# Mutating a nanobody against RidA

The target is the enamine deaminase RidA from Pseudomonadota.

Target sequence: MNTKIDPGWAHFAKYTFSPGIERDGWLYISGMTASGEDGAIVCPGDIGGQTDYILARMGEILKAAGCGYEDVVNTRDYVTTTEGYRETGTIRKKYFKEPYPTATGVIVAGLLRPGALIEIDAVAKIPGK

Starting nanobody, numbered sequentially along its chain: QLQLVESGGGLVQAGGSLRLSCTASGSTYSMGWFRQGPGKEREFVASIRVSDGRTYYVDSVKGRFTISRDNAKNTLYLQMNSLKSEDTAVYYCAATTTYDGVKRLHWGKGTRVTVSS

The predicted pose of the binder on its target:
Amino acid sequence: MNTKIDPGWAHFAKYTFSPGIERDGWLYISGMTASGEDGAIVCPGDIGGQTDYILARMGEILKAAGCGYEDVVNTRDYVTTTEGYRETGTIRKKYFKEPYPTATGVIVAGLLRPGALIEIDAVAKIPGK
Amino acid sequence: QLQLVESGGGLVQAGGSLRLSCTASGSTYSMGWFRQGPGKEREFVASIRVSDGRTYYVDSVKGRFTISRDNAKNTLYLQMNSLKSEDTAVYYCAATTTYDGVKRLHWGKGTRVTVSS
């Protein structure tokens, strides 16, 4: 049975997807863009600022699941530009420590939220499950 | 509430120049410009990160537009050179603030730029 991970984001009540789902000790974290509470993308043009926002919000999901960034095993970046992408590596060091999660990064034709430069999803293993 | 006040819009002939200004009432993480042409969606033009001055531009304005900021006055500028008719739009100042660790996007009311041929 899937367990919904609820970080307390009221705006998700209208969506047909969850911020996170736990099953058999695995935590699946939905892809996120730098969308604020009103749906607008913060840090326009700034892939580093958007990445920082996304990884901070990921921490809320991790905390709600009883785990942390050290439990993340995989991330995937979906980007619409490579301008500034190198900075995302520096931003990731604020959150992830060695051993780092595995990672995939791809350039896509677009993201669903206007102004989004990057979307990130992740998988974590909850300790003791 | 952050207030953003734009100025400097007007009518200019193709090939001409115009400088937009935007003054913010408080601290910002980043500031930038969007534009909305007739019958079109609002699109990103340029932005600047306050802490390090890093700038970002949409490809269609690179080499023609320069974004800059006066830190002391909390004022953002957009120098628009080699203007084309397709640059005709309402230009909106935008800013990202960090409030209690939460980033939010704010909008000005816009200033009209018309480029005549």

Nothing here is measured in a lab; all structures and effects on binding are computed predictions.

## 1. Y29R+S30I

Say we engineer Y29R+S30I into the binder. Gain, loss, or no real change in binding?

A predicted loss, so the starting design remains the incumbent, the best so far. Binder Y29 rests against target C43, whereas R29 finds no lasting partner. I30 presses on target P44 and D46, where S30 only grazed C43 and P44, but the pose shifts and binder Y56 loses its hold on target D46. Neither mutation can be blamed alone.

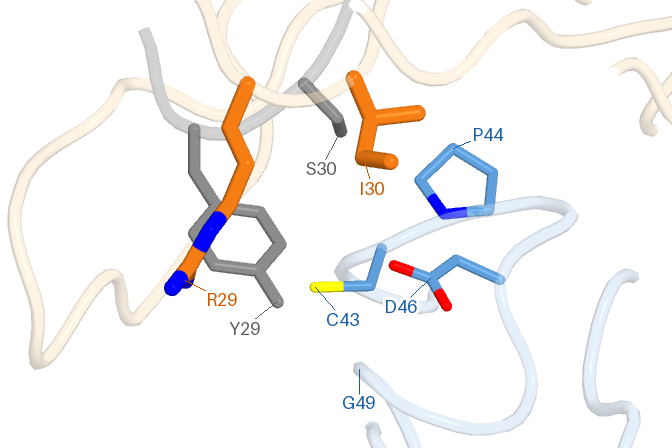
Y29R+S30I near target C43, P44, D46 and G49, with old side chains gray, new ones orange and target residues blue. Here and below, any dashes link polar atoms that lie close in one sampled model; the text follows the consensus of the predictions, so the two can differ.

## 2. Y56V

Would you keep the Y56V mutant or drop it?

Drop it; predicted binding suffers badly. Binder Y56 lies against target G45 and D46 and hydrogen bonds to D46. Valine has neither the ring's reach nor its hydroxyl, which may be why the mutant cannot be placed reliably on the target.

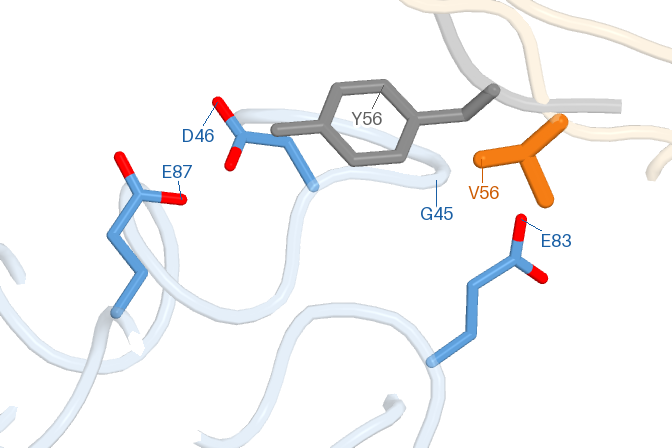
Y56V with target G45, D46, E83 and E87.

## 3. R49I

Does R49I make the binder bind the target better?

No, it is predicted to bind far worse. Binder R49 forms salt bridges with target D46 and E87, and with isoleucine no dependable binding mode emerges. A short, uncharged side chain probably leaves this acidic patch without its countercharge.

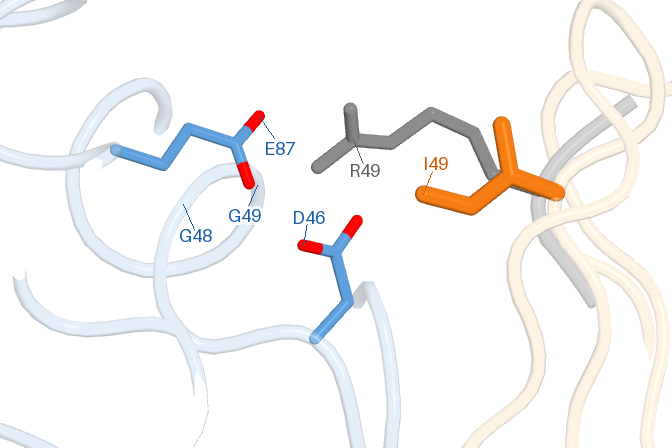
R49I with target D46, G48, G49 and E87.

## 4. Y29G

Suppose we introduce Y29G. Does binding rise, fall or hold steady?

It falls steeply in the prediction. Glycine removes the ring that touches target C43, and the binder's placement becomes uncertain. The lost packing, a more flexible loop or both could be responsible.

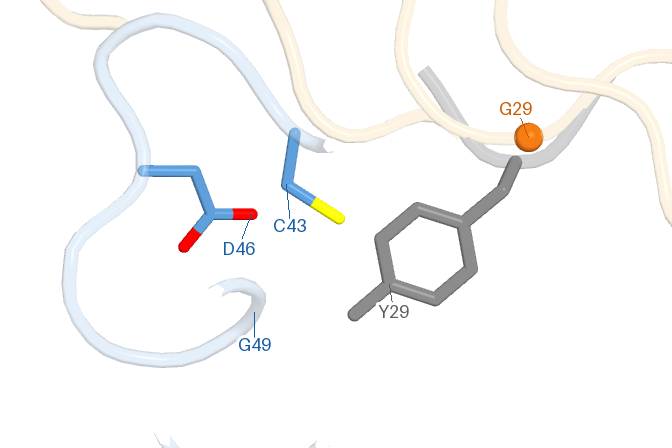
Y29G, laid onto the earlier design's pose, with target C43, D46 and G49.

## 5. T28V+V102Y

Should T28V+V102Y be kept or dropped?

Keep it; predicted binding improves, and this mutant becomes the incumbent. Binder V102 had no stable contact, but Y102 lies against target R57 and E60 and hydrogen bonds to E60. Binder position 28 makes no lasting contact either way, and binder K103 gives up its salt bridge to target D52. The tyrosine looks like the source of the gain, though a double mutant cannot establish that.

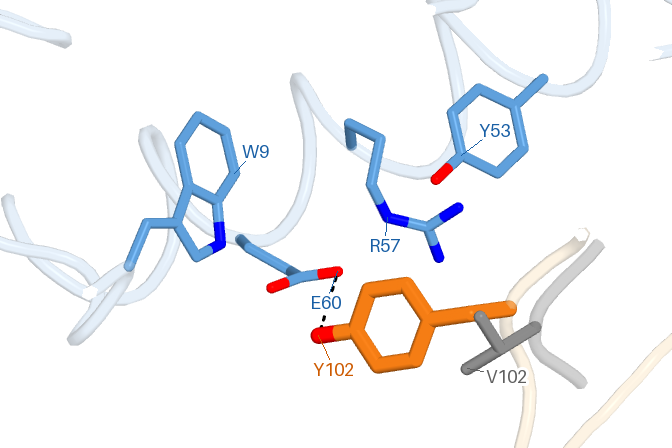
V102Y with target W9, Y53, R57 and E60.

## 6. G101Q+L105V

Does G101Q+L105V strengthen binding?

No, modelled binding is much weaker. In the incumbent, the backbone of binder G101 hydrogen bonds to target R57, and binder L105 sits against target A40 and P44. The mutant has no convincing docked position. Glutamine may strain the loop, or valine may fall short of its partners; the effects cannot be separated here.

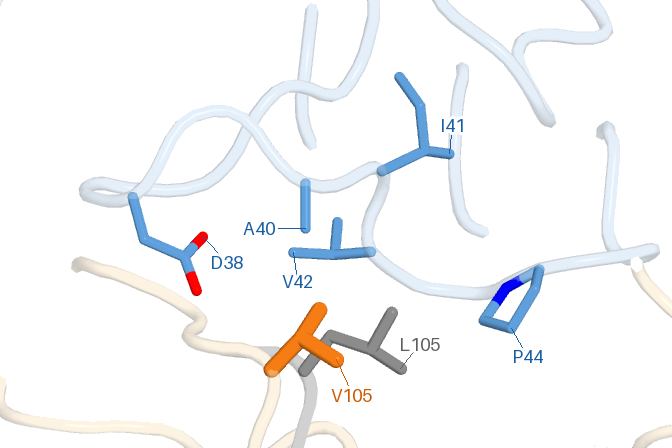
L105V with target D38, A40, I41, V42 and P44.

## 7. K103I

Say we build in K103I. Gain, loss, or little change?

A large predicted loss. Binder K103 lies along target V42, C43 and Y53, and isoleucine leaves the complex poorly defined. Lysine's long, flexible chain can serve as a packing surface, and a side chain that branches next to the backbone probably cannot follow the same path.

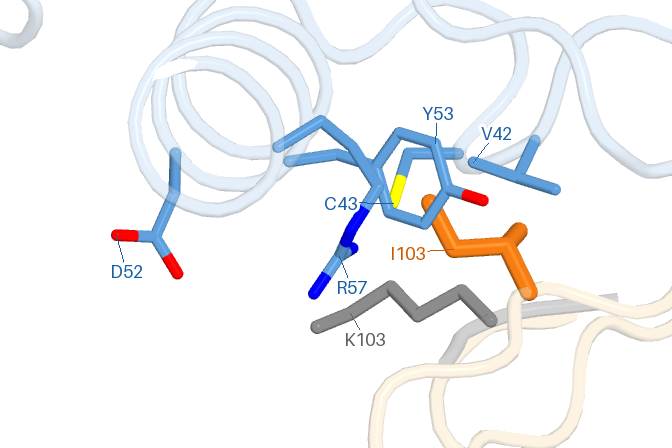
K103I, laid onto the earlier design's pose, with target V42, C43, D52, Y53 and R57.

## 8. R104P

Would you hold on to R104P or let it go?

Let it go; binding is expected to suffer greatly. Binder R104 only brushes target V42 in the incumbent, so its contacts hardly explain why the mutant fails to settle on the target. Proline restricts the backbone and may displace the binder's neighboring K103 and L105.

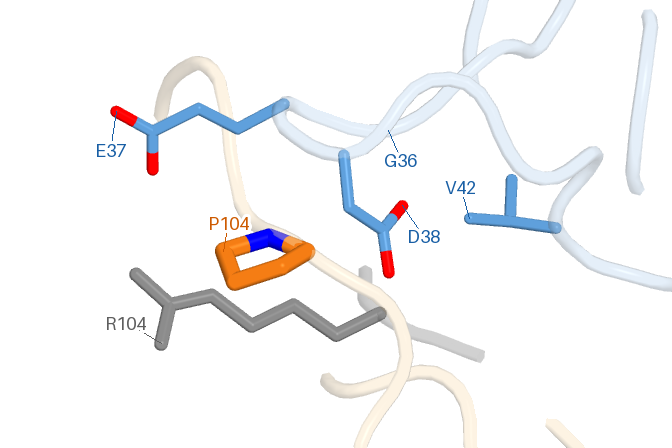
R104P with target G36, E37, D38 and V42.

## 9. G101W

Does the binder hold the target better with G101W?

No, it is computed to bind far worse. The backbone hydrogen bond from binder G101 to target R57 disappears, and tryptophan merely skims R57 and E60. Binder Y102 also loses its hydrogen bond to target E60, and binder K103 comes off target C43, although binder Y29 picks up target G49. The loop seems to need glycine's small size or backbone freedom.

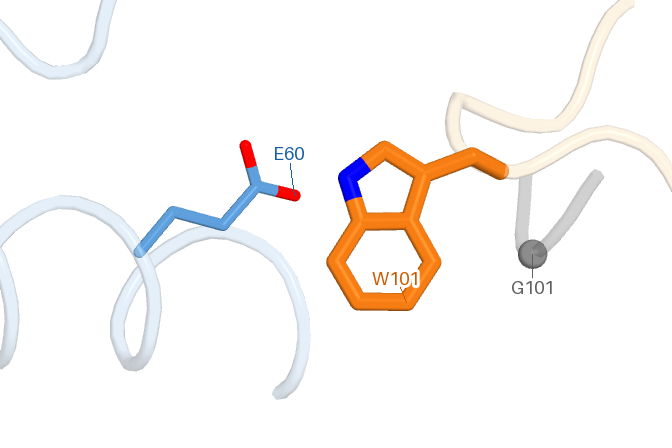
G101W with target E60.

## 10. R49L

Suppose the binder carries R49L. Is binding stronger, weaker or much the same?

Much weaker, by prediction. Leucine cannot make arginine's salt bridges to target D46 and E87, and no trustworthy pose results. Isoleucine fares the same way, which points to lost charge and reach more than to a particular branching pattern.

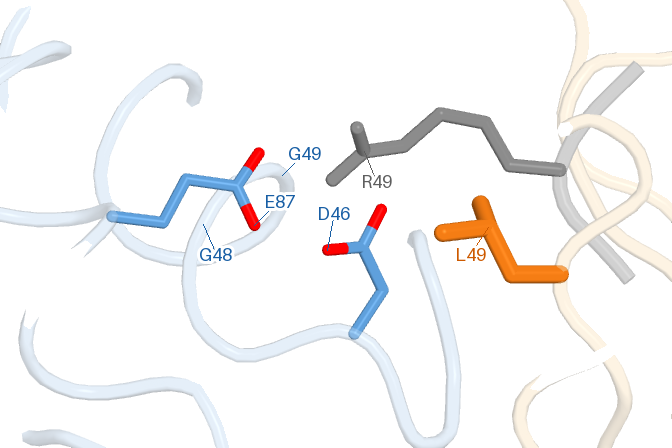
R49L with target D46, G48, G49 and E87.

## 11. Y102V

Is Y102V a mutation to keep or to drop?

Drop it; predicted binding suffers. Returning to valine removes the packing against target R57 and E60 and the hydrogen bond to E60. Binder K103 regains its salt bridge to target D52, but that does not make up the difference. Because binder V28 stays in place, this mutant isolates the tyrosine and supports its role in the earlier gain.

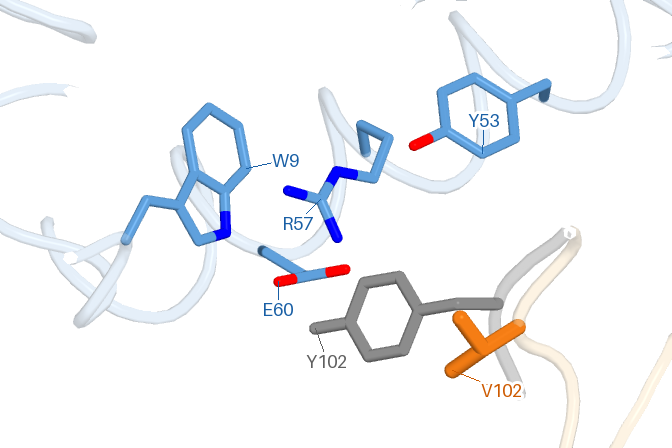
Y102V with target W9, Y53, R57 and E60.

## 12. Y56S

Does Y56S improve binding?

No, it binds worse in the model. Serine still touches target G45 but loses tyrosine's packing and hydrogen bond with D46. Binder Y29 and R49 make new contacts with target D46, while binder K62 parts from target E83 and binder K103 from target Y53. Serine costs less than valine did in the starting design, perhaps because it is polar, but neither replaces tyrosine.

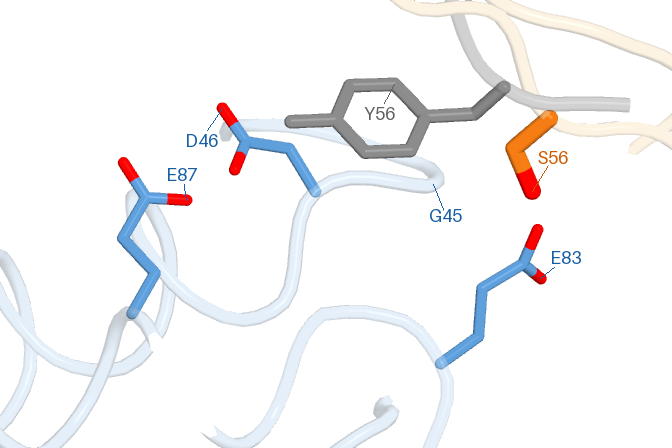
Y56S with target G45, D46, E83 and E87.

## 13. S47E+K103F

Say we engineer in S47E+K103F. Gain, loss, or no real change?

A heavy predicted loss. Binder S47 hydrogen bonds to the backbone of target P44, and binder K103 lines target V42, C43 and Y53; with both replaced, the binding mode is unresolved. Glutamate brings bulk and negative charge toward an acidic loop, and phenylalanine is broad and rigid. Either could do the damage.

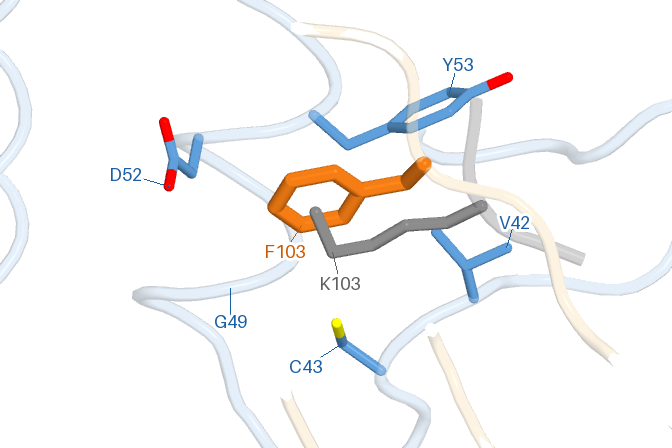
K103F with target V42, C43, G49, D52 and Y53.

## 14. T96I

Would you carry T96I forward or leave it behind?

Leave it; computed binding drops sharply. Binder T96 hydrogen bonds to the backbone of target C43. Isoleucine is similarly branched but larger and has no hydroxyl, which plausibly explains why the mutant finds no reliable fit.

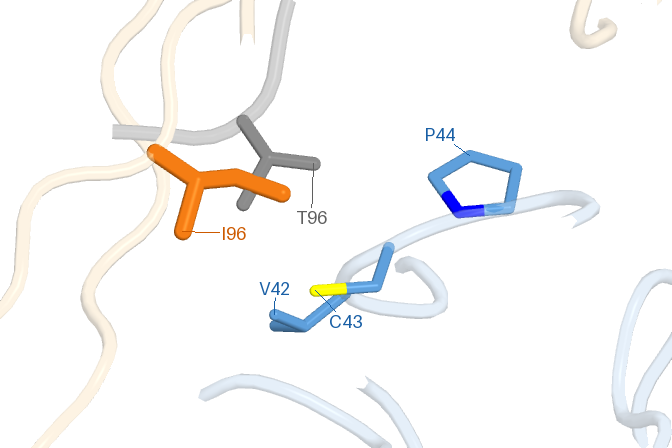
T96I with target V42, C43 and P44.

## 15. T98E

Does T98E make for tighter binding?

Yes, predicted binding goes up, and T98E joins the incumbent. Neither threonine nor glutamate holds a steady contact with the target here. Nearby, binder T96 gains packing against target V42, binder Y102 reaches target E37, and the backbones of binder K103 and target E37 form a hydrogen bond. The benefit appears indirect, possibly through a change in the loop's shape.

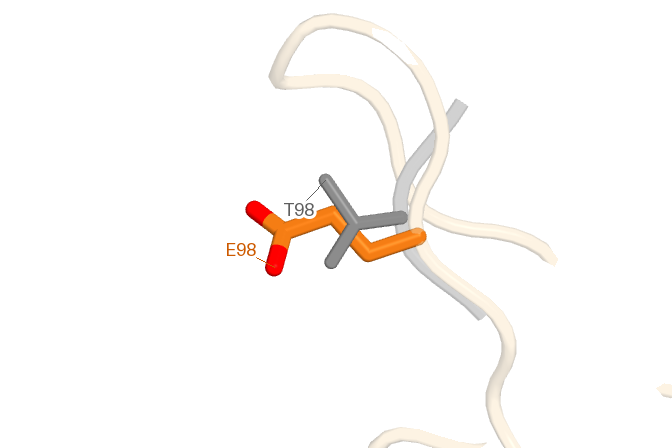
T98E, with no target residue close enough to be drawn.

## 16. Y99K

Suppose we add Y99K. Does binding gain, lose or stay put?

It gains in the prediction, and the mutant becomes the incumbent. Neither side chain engages the target consistently, and no other contact changes, so the contacts do not explain this result.

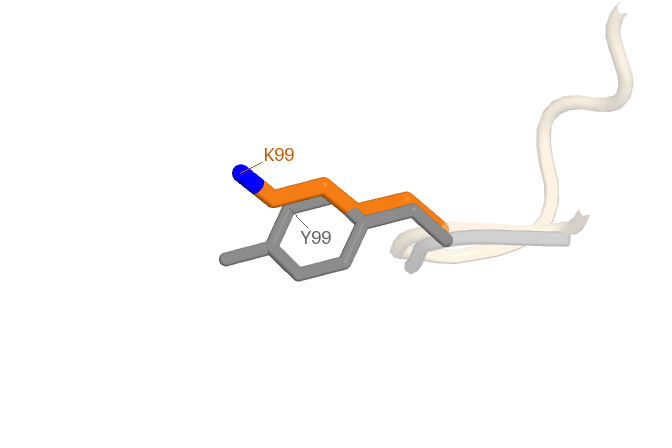
Y99K, with no target residue near enough to show.

## 17. K103L

Would you keep or drop the K103L mutant?

Drop it; modelled binding suffers severely. Leucine preserves the backbone pairing with target E37 and still touches V42 and Y53, but loses the contact with C43 and the backbone hydrogen bond to Y53. Binder L105 also slips off target A40. Taken with K103I, this suggests that a shorter, branched hydrophobic chain cannot stand in for lysine.

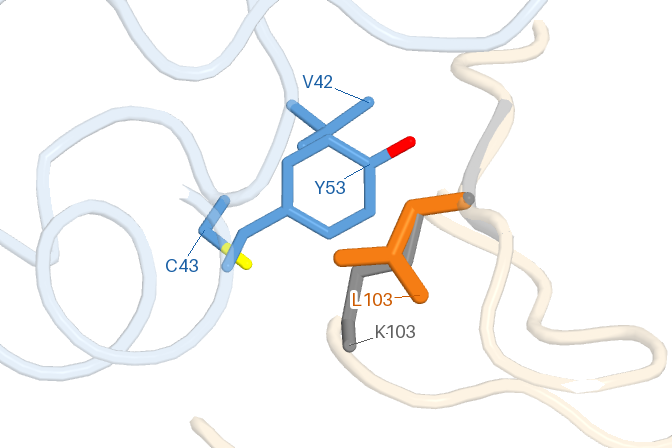
K103L with target V42, C43 and Y53.

## 18. L105A

Does L105A help the binder bind?

No, it is expected to bind far worse. Binder L105 spans target A40 and P44, whereas alanine touches A40 and V42 and misses P44. Binder G101 loses its hydrogen bond to target R57, binder Y102 leaves target E37, and binder E98 nears the like-charged target D52. New contacts, including binder W107 against target A40, do not compensate. Leucine's bulk probably both covers P44 and positions the binder's loop.

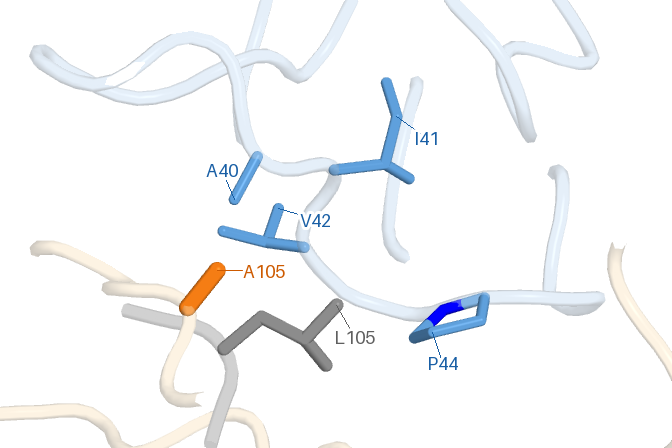
L105A with target A40, I41, V42 and P44.

## What this target wants from a binder

The best design carries T28V+T98E+Y99K+V102Y. It is predicted to bind far better than the starting nanobody, with a confidently modelled interface.

Final sequence: QLQLVESGGGLVQAGGSLRLSCTASGSVYSMGWFRQGPGKEREFVASIRVSDGRTYYVDSVKGRFTISRDNAKNTLYLQMNSLKSEDTAVYYCAATTEKDGYKRLHWGKGTRVTVSS

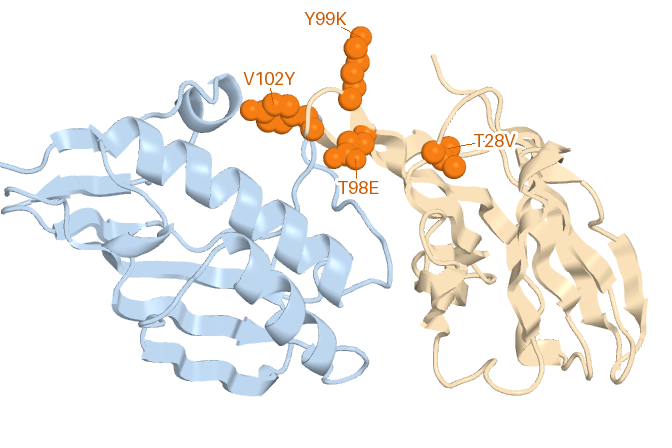
The whole final complex, with the target pale blue, the binder pale orange and side chains that differ from the start as orange spheres.

The predictions favor a close fit around the target loop from A40 to D46. On the binder, that means aromatic or sizeable hydrophobic side chains at Y29, F34, F44 and L105, although F34 and F44 are untested. It also means small hydroxyl-bearing residues, T96 and S47, that bond to the target's backbone; only T96 is tested alone.

At the target's acidic patch, the predictions favor binder R49 for its long, positive reach to target D46 and E87, and binder Y56 for its ring and hydroxyl against D46. Facing the target helix that bears Y53, R57 and E60, they favor glycine at binder position 101, tyrosine at 102 and lysine at 103. That lysine seems to matter for its packing, since the best design lacks its salt bridge to target D52. Binder E98 and K99 help without steady target contacts, while V28 has no demonstrated benefit of its own.

The changes to avoid, as modelled, are hydrophobic replacements for binder R49, T96 or K103, smaller side chains at Y29, Y56 or L105, bulk at G101 and proline at R104.